A tyrosine on one of the target's helices stands out at this site, with aromatic rings and hydrogen-bonding side chains from the starting nanobody gathered around it. The target is an anti-sigma-factor antagonist (STAS) domain protein from Piscirickettsiaceae. All structures and binding effects here are model predictions, so experiments might tell a different story.

Target sequence: MSLTSRVTEDAVNIYVEGNFDIGCYDEFNKALNDNLNTSSKFVIDLSKTTYMDSSALGMMLLLREKLGGQSSKVEFINVNDSVMKILCDAKFDQLFTINP

Starting nanobody: DVQLVESGGGLVQAGGSLRLSCAASGFTGIPLFMYWGRQAPGKGREWVSGINEESGKTAYASSVKGRFTISRDNAKNTLYLQMNNLKPEDTALYYCAKLVILLDSGGGLSATEYWGQGTQVTVSS

In silico complex, binder last:
Amino acid sequence: MSLTSRVTEDAVNIYVEGNFDIGCYDEFNKALNDNLNTSSKFVIDLSKTTYMDSSALGMMLLLREKLGGQSSKVEFINVNDSVMKILCDAKFDQLFTINP
Amino acid sequence: DVQLVESGGGLVQAGGSLRLSCAASGFTGIPLFMYWGRQAPGKGREWVSGINEESGKTAYASSVKGRFTISRDNAKNTLYLQMNNLKPEDTALYYCAKLVILLDSGGGLSATEYWGQGTQVTVSS
């Protein structure tokens, strides 16, 4: 499993391969801290993500808080059906833009 | 009255062991995960190890993998860090952190991160 990031003109892109869980925290935290002052939106690309647990949900909520809460621009893309169910059960569709 | 209180730090010689404790009390909200971090003098904070409070899944920074073990005692609501084969480079203020979900007064969800004050670990050569 891995979490990597890439800054483009329009966004900070975060890519998670495999399980999105507590093992991603160190790399997640580095990606967030390196990009806190960019004012760009964050795009979480889950195309290679097979599972998210409660730790990942917590990390995404923390990201939202650090980027300004309701004014933050955080988007999920390439979300498969099982991950979509997890996000919707946690009501993330009310907090984030989620693009399957 | 949320508290995270670390203990178990001290002075130890290289190669030695210490066990840190973090007692958590007063928390409401939905628990997510806990972790240990450390900060050496003149350096930034370094994440050390974490545990998902729901599943018990653990993870470690590469610098401590194989030497440190994170665990929880659910009955005591206490997080532990067993540190073996300590090195002078492990000298730091060790702190625990806890992330929970709170439901705010407007019905929204937020993640809140709490930090302890830390316990000093000093490893002499």

Each trial makes one change to the template, meaning the best binder so far. Positions are counted sequentially along each chain, without an antibody numbering scheme.

Q: The binder's N52, in the CDR2 loop, hydrogen bonds to the target's D53, S54 and S55. What happens with N to F at position 52?

A: The predicted loss is large. The nanobody can no longer be placed reliably on the target, so there are no new contacts to read. A likely reason is that phenylalanine brings a bulky ring to a polar spot and cannot replace the amide's hydrogen bonds.

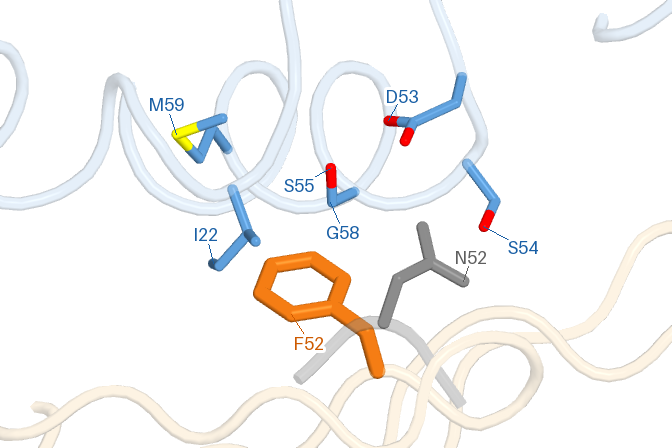
N to F at position 52, with the old side chain gray, the new one orange and target residues, including D53, S54 and S55, blue. In every panel, a dashed line is a polar contact in that particular model; the text follows the consensus of the predictions, so the two can differ.

Q: In CDR3, the binder's G108 has no steady contact with the target. What does G to L at position 108 do?

A: It brings a predicted gain and becomes the template. The leucine reaches the target's L95, while binder residues L32, L99 and L109 pick up contacts with target G58, L62 and L61, respectively. The added side chain probably covers nonpolar surface, and replacing a flexible glycine may also steady the loop.

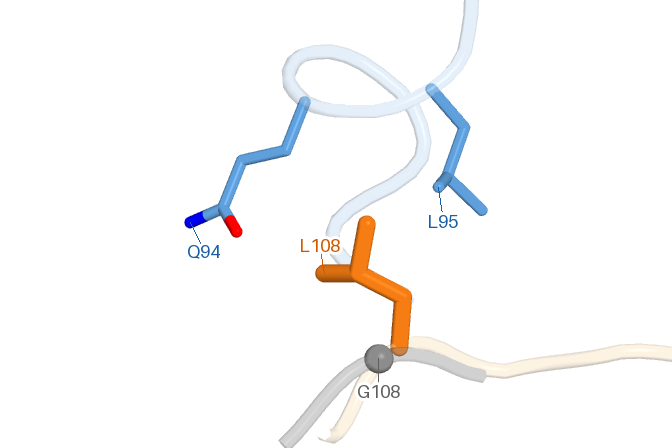
G to L at position 108, beside target Q94 and L95.

Q: The binder's K57, in CDR2, lies against the target's D21 and forms a salt bridge with it. How does K to S at position 57 fare?

A: Predicted binding is about the same, and the template stays. Serine gives up the salt bridge and only grazes target I22. The charge pair may be worth little, as is common where water competes for both partners.

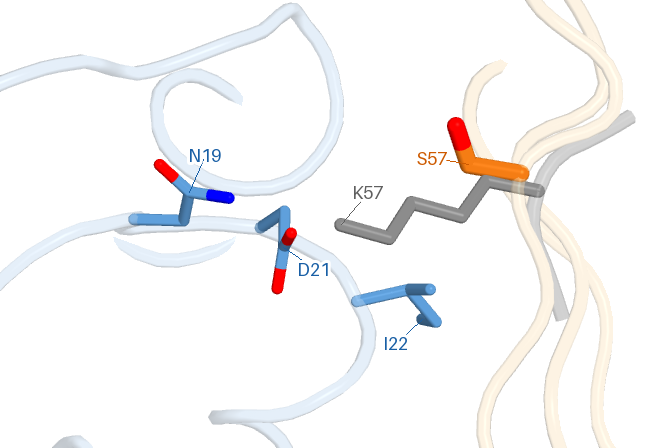
K to S at position 57, with target N19, D21 and I22.

Q: The binder's A111, in CDR3, rests on the target's helical residues L61 and L62. What follows from A to M at position 111?

A: This change is predicted to destabilize the complex. Methionine touches the same leucines, but binder L99 loses target G58 and L62, and binder L108 loses target L95. The longer side chain may need more room than this spot offers.

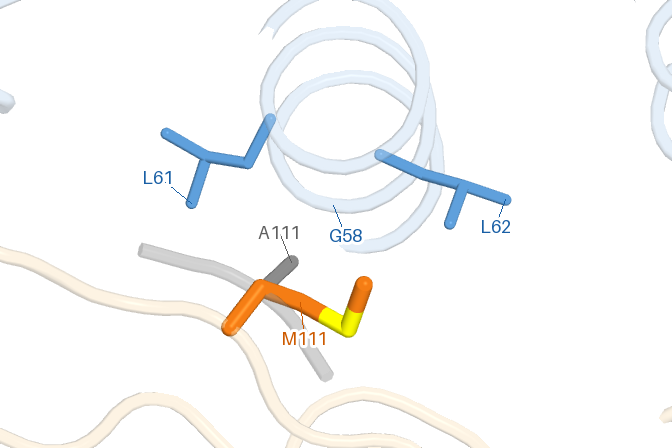
A to M at position 111, near target G58, L61 and L62.

Q: What about A to L at position 111, again replacing the alanine that meets target L61 and L62?

A: The result is a predicted loss, so alanine stays. Leucine keeps those contacts and adds target G58, but binder L32 and L99 both come away from G58, and L99 also leaves target L62. It seems to win its place at its neighbors' expense.

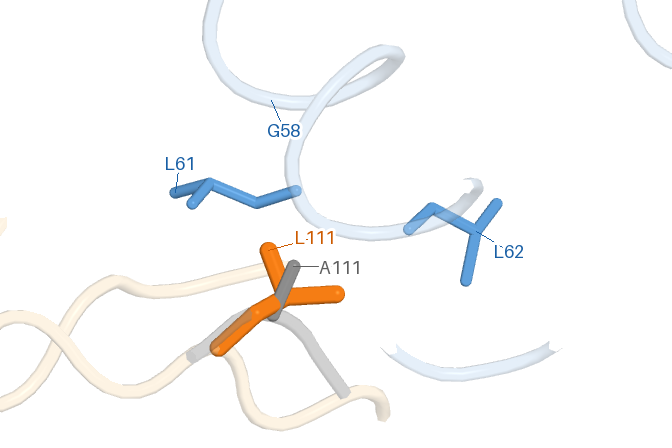
A to L at position 111, with target G58, L61 and L62.

Q: In CDR1, the binder's F33 nestles among the target's I22, Y25, S55 and M59. What is the effect of F to M at position 33?

A: The prediction hardly moves, and the change is not kept. Methionine retains all those partners except M59, while binder N52 loses its hydrogen bond to target D53. An aromatic ring appears to be optional here.

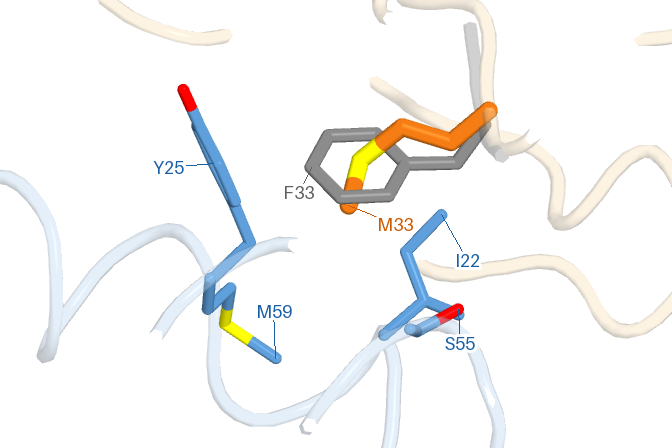
F to M at position 33, among target I22, Y25, S55 and M59.

Q: The template's L108 leans on the target's L95. How does L to I at position 108 compare?

A: The two are predicted to bind about equally, so leucine remains. Isoleucine only brushes target R64 and L95, and a hydrogen bond from binder S110 to target E65 disappears. Perhaps having a nonpolar side chain here matters more than its exact fit.

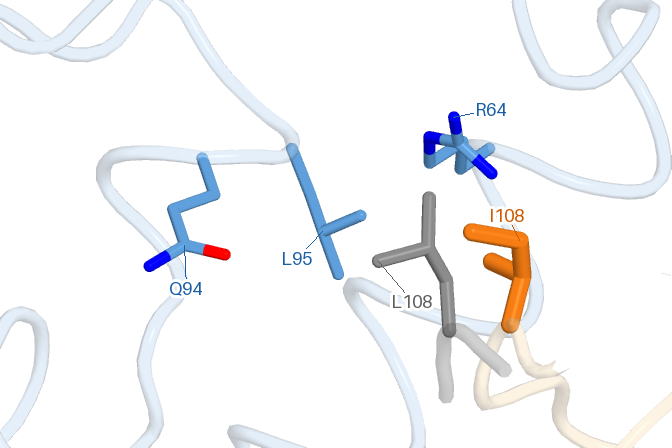
L to I at position 108, near target R64, Q94 and L95.

Q: The binder's K57 pairs with the target's D21. What comes of K to R at position 57?

A: Predicted stability is essentially unchanged, and lysine stays. Arginine preserves the salt bridge and reaches target Y51, while binder L32 slips off target G58. Together with the serine result, this suggests that neither charge nor length matters much at this position.

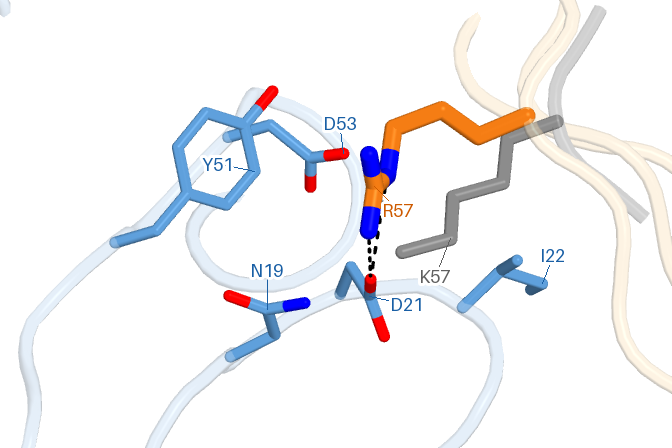
K to R at position 57, with target residues including D21 and Y51.

Q: The ring of binder F33 contacts target I22, Y25, S55 and M59. What happens with F to T at position 33?

A: There is no clear predicted gain or loss, and the template holds. Threonine makes only glancing contact with target I22 and S55. The hydrogen bonds from binder Y35 to target Y25 and from binder N52 to target D53 go, as does binder L99's contact with target L62. New contacts may compensate, since binder K57, L108 and L109 now meet target I22, Q94 and A90, respectively.

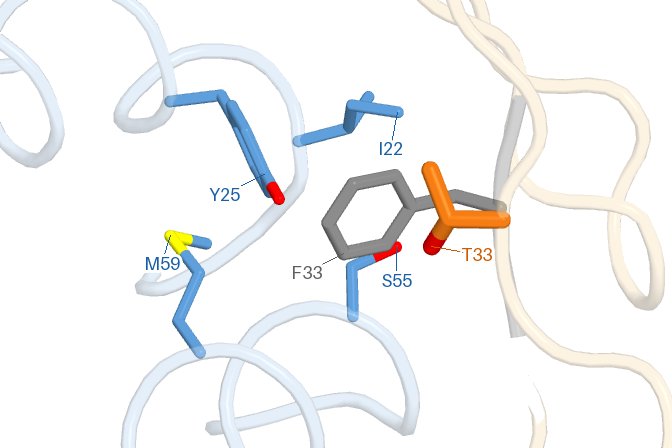
F to T at position 33, beside target I22, Y25, S55 and M59.

Q: The binder's G50, in CDR2, is just within reach of the target's I22. What does G to I at position 50 do?

A: It is predicted to be roughly neutral and is not carried forward. Isoleucine settles against target I22 and Y25, and binder L108 gains target Q94. However, binder F33 and Y35 both lose touch with Y25, including Y35's hydrogen bond. This looks like an even trade of one set of contacts for another.

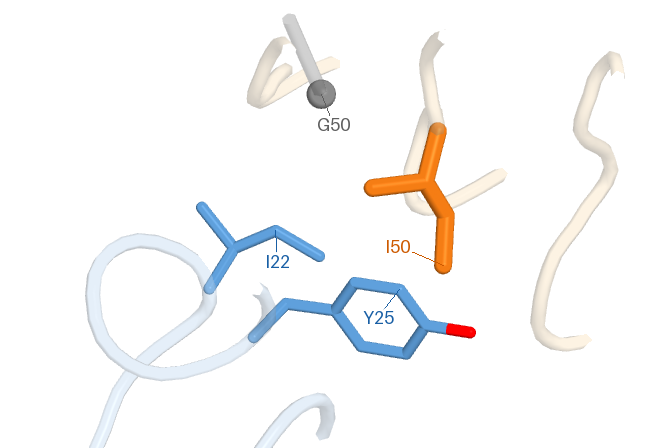
G to I at position 50, with target I22 and Y25.

Q: Starting from the same glycine and its faint contact with target I22, how does G to K at position 50 fare?

A: It is predicted to destabilize the complex severely, and no dependable bound arrangement emerges. Lysine would plausibly push a long, charged side chain into a tight, largely nonpolar space, where shedding its water is costly.

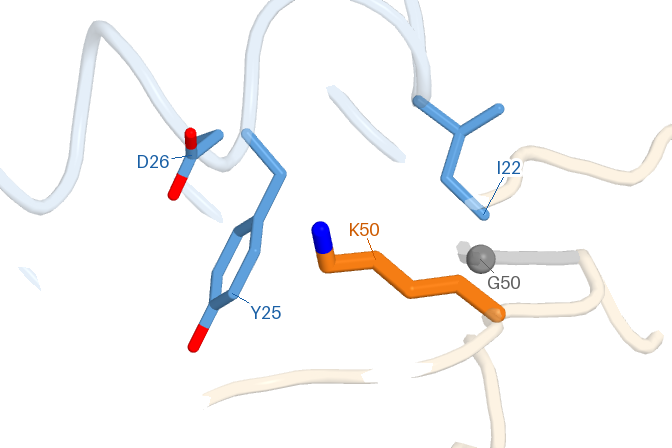
G to K at position 50, near target I22, Y25 and D26.

Q: And G to F at position 50, where the glycine skims target I22?

A: A large predicted loss follows. The ring contacts target I22 and Y25, and binder W47 gains a hydrogen bond to target D26. Meanwhile binder Y35 loses its packing and hydrogen bond with Y25, and binder F33 loses target M59. Isoleucine also displaced Y35 without a penalty, so the likelier problem is fitting a large, rigid ring here.

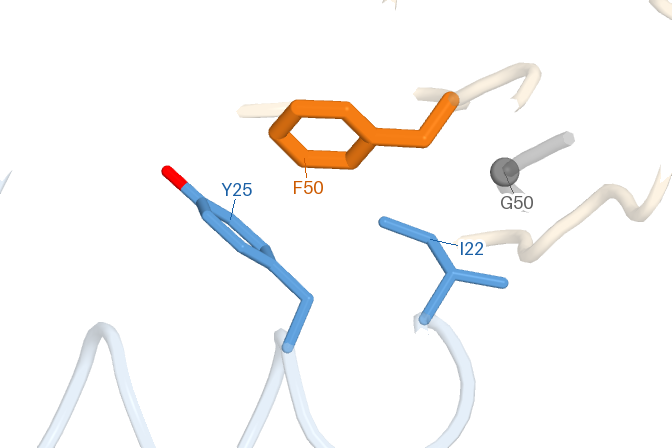
G to F at position 50, beside target I22 and Y25.

Q: The binder's A111 sits against target L61 and L62. What is the effect of A to V at position 111?

A: Predicted binding stays level, and alanine is retained. Valine touches both leucines, while binder L99 loses target G58 and L62 and binder S110 loses its hydrogen bond to target E65. Lost L99 contacts alone therefore cannot explain the methionine and leucine results. Valine may simply be short enough to fit.

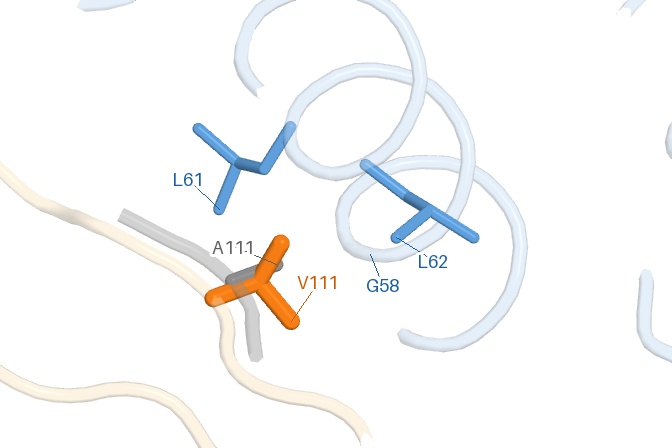
A to V at position 111, with target G58, L61 and L62.

Q: In CDR2, the binder's E54 hydrogen bonds to the target's S54. What comes of E to Q at position 54?

A: It makes little predicted difference, leaving the template as it is. Glutamine stays only lightly in touch with that serine, without the hydrogen bond. Neither the bond nor the negative charge seems essential.

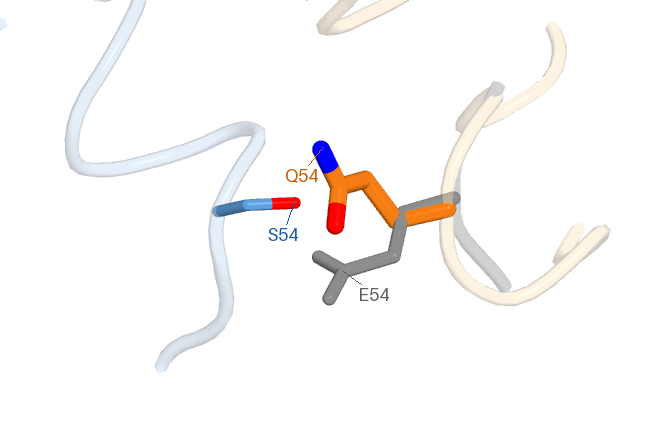
E to Q at binder position 54, next to target S54.

Q: The binder's L109, in CDR3, lies against the target's L61. How does L to P at position 109 fare?

A: The change is predicted to stabilize the complex, and it joins L108 in the template. Proline contacts target L61 and L95, and binder L108 now also reaches target K91 and Q94. Binder L32's contact with target G58 is lost, along with the hydrogen bond from binder S110 to target E65. Proline restricts the backbone, which may hold the loop in a shape that suits this patch.

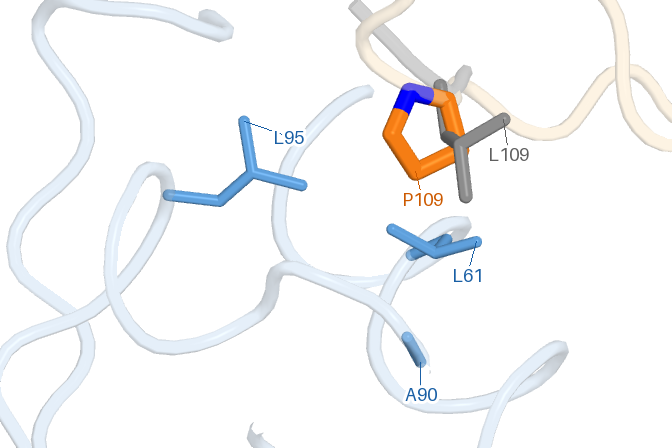
L to P at position 109, near target L61, A90 and L95.

Q: With P109 in the template, binder A111 still meets target L61 and L62. What does A to L at position 111 do in this setting?

A: It again gives a predicted loss and is dropped. Leucine touches the same pair, while binder L99 loses target G58 and L62 and binder F33 loses target M59. The nearby proline apparently makes no extra room for it.

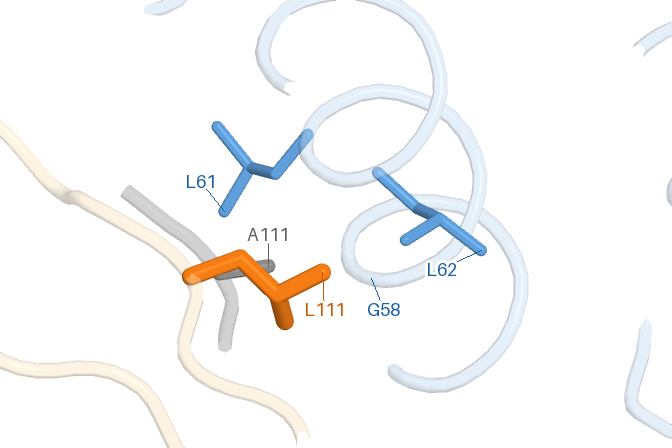
A to L at position 111, beside target G58, L61 and L62.

Q: In CDR1, the binder's L32 rests against the target's S54. What happens with L to V at position 32?

A: A predicted gain makes this the new template. Valine only skims target S54, S55 and G58, so the contacts do not explain the result. A shorter side chain might sit more easily against this stretch of helix.

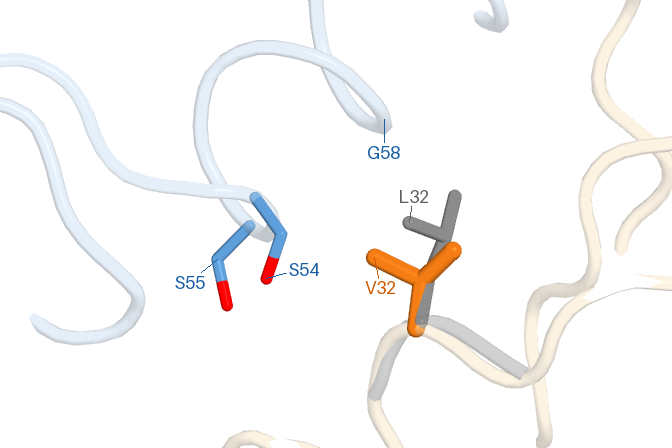
L to V at position 32, with target S54, S55 and G58.

The best design of the series combines L to V at position 32, G to L at position 108 and L to P at position 109. It shows a large predicted gain over the start, and its interface is modelled with confidence.

Final nanobody: DVQLVESGGGLVQAGGSLRLSCAASGFTGIPVFMYWGRQAPGKGREWVSGINEESGKTAYASSVKGRFTISRDNAKNTLYLQMNNLKPEDTALYYCAKLVILLDSGGLPSATEYWGQGTQVTVSS

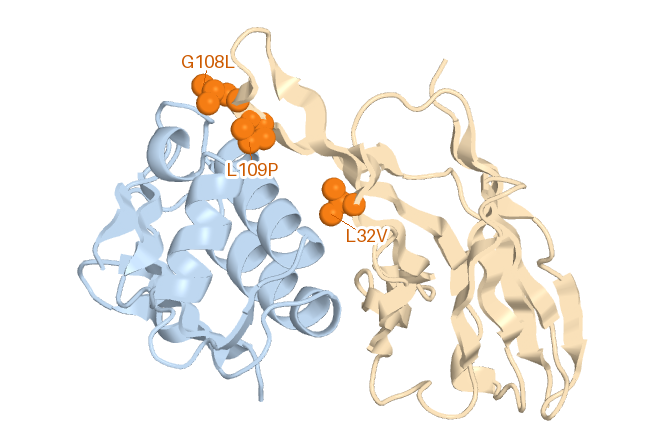
The whole final complex, with the target pale blue, the binder pale orange and side chains that differ from the start as orange spheres.

The predictions favor a binder that surrounds the target's Y25 and covers the nonpolar surface formed by its L61, L62 and L95. In the best design, binder F33, Y35 and W47 gather around that tyrosine, and Y35 and E113 hydrogen bond to it. Binder L99, I101, L108, P109 and A111 cover the leucines, while the backbone of binder G106 hydrogen bonds to target K91. Of these positions, only 33, 108, 109 and 111 are varied here, so the case for the others rests on contacts alone.

In the binder's CDR3, the favored pattern is leucine or isoleucine at 108, proline at 109 and a compact alanine or valine at 111. Facing the target's S54 and S55, the predictions prefer a hydrogen-bonding asparagine at binder position 52 and valine over leucine at 32. Binder positions 33, 54 and 57 tolerate the alternatives tried, and 50 accepts glycine or isoleucine. The changes they argue against are phenylalanine at 52, lysine or phenylalanine at 50, and leucine or methionine at 111.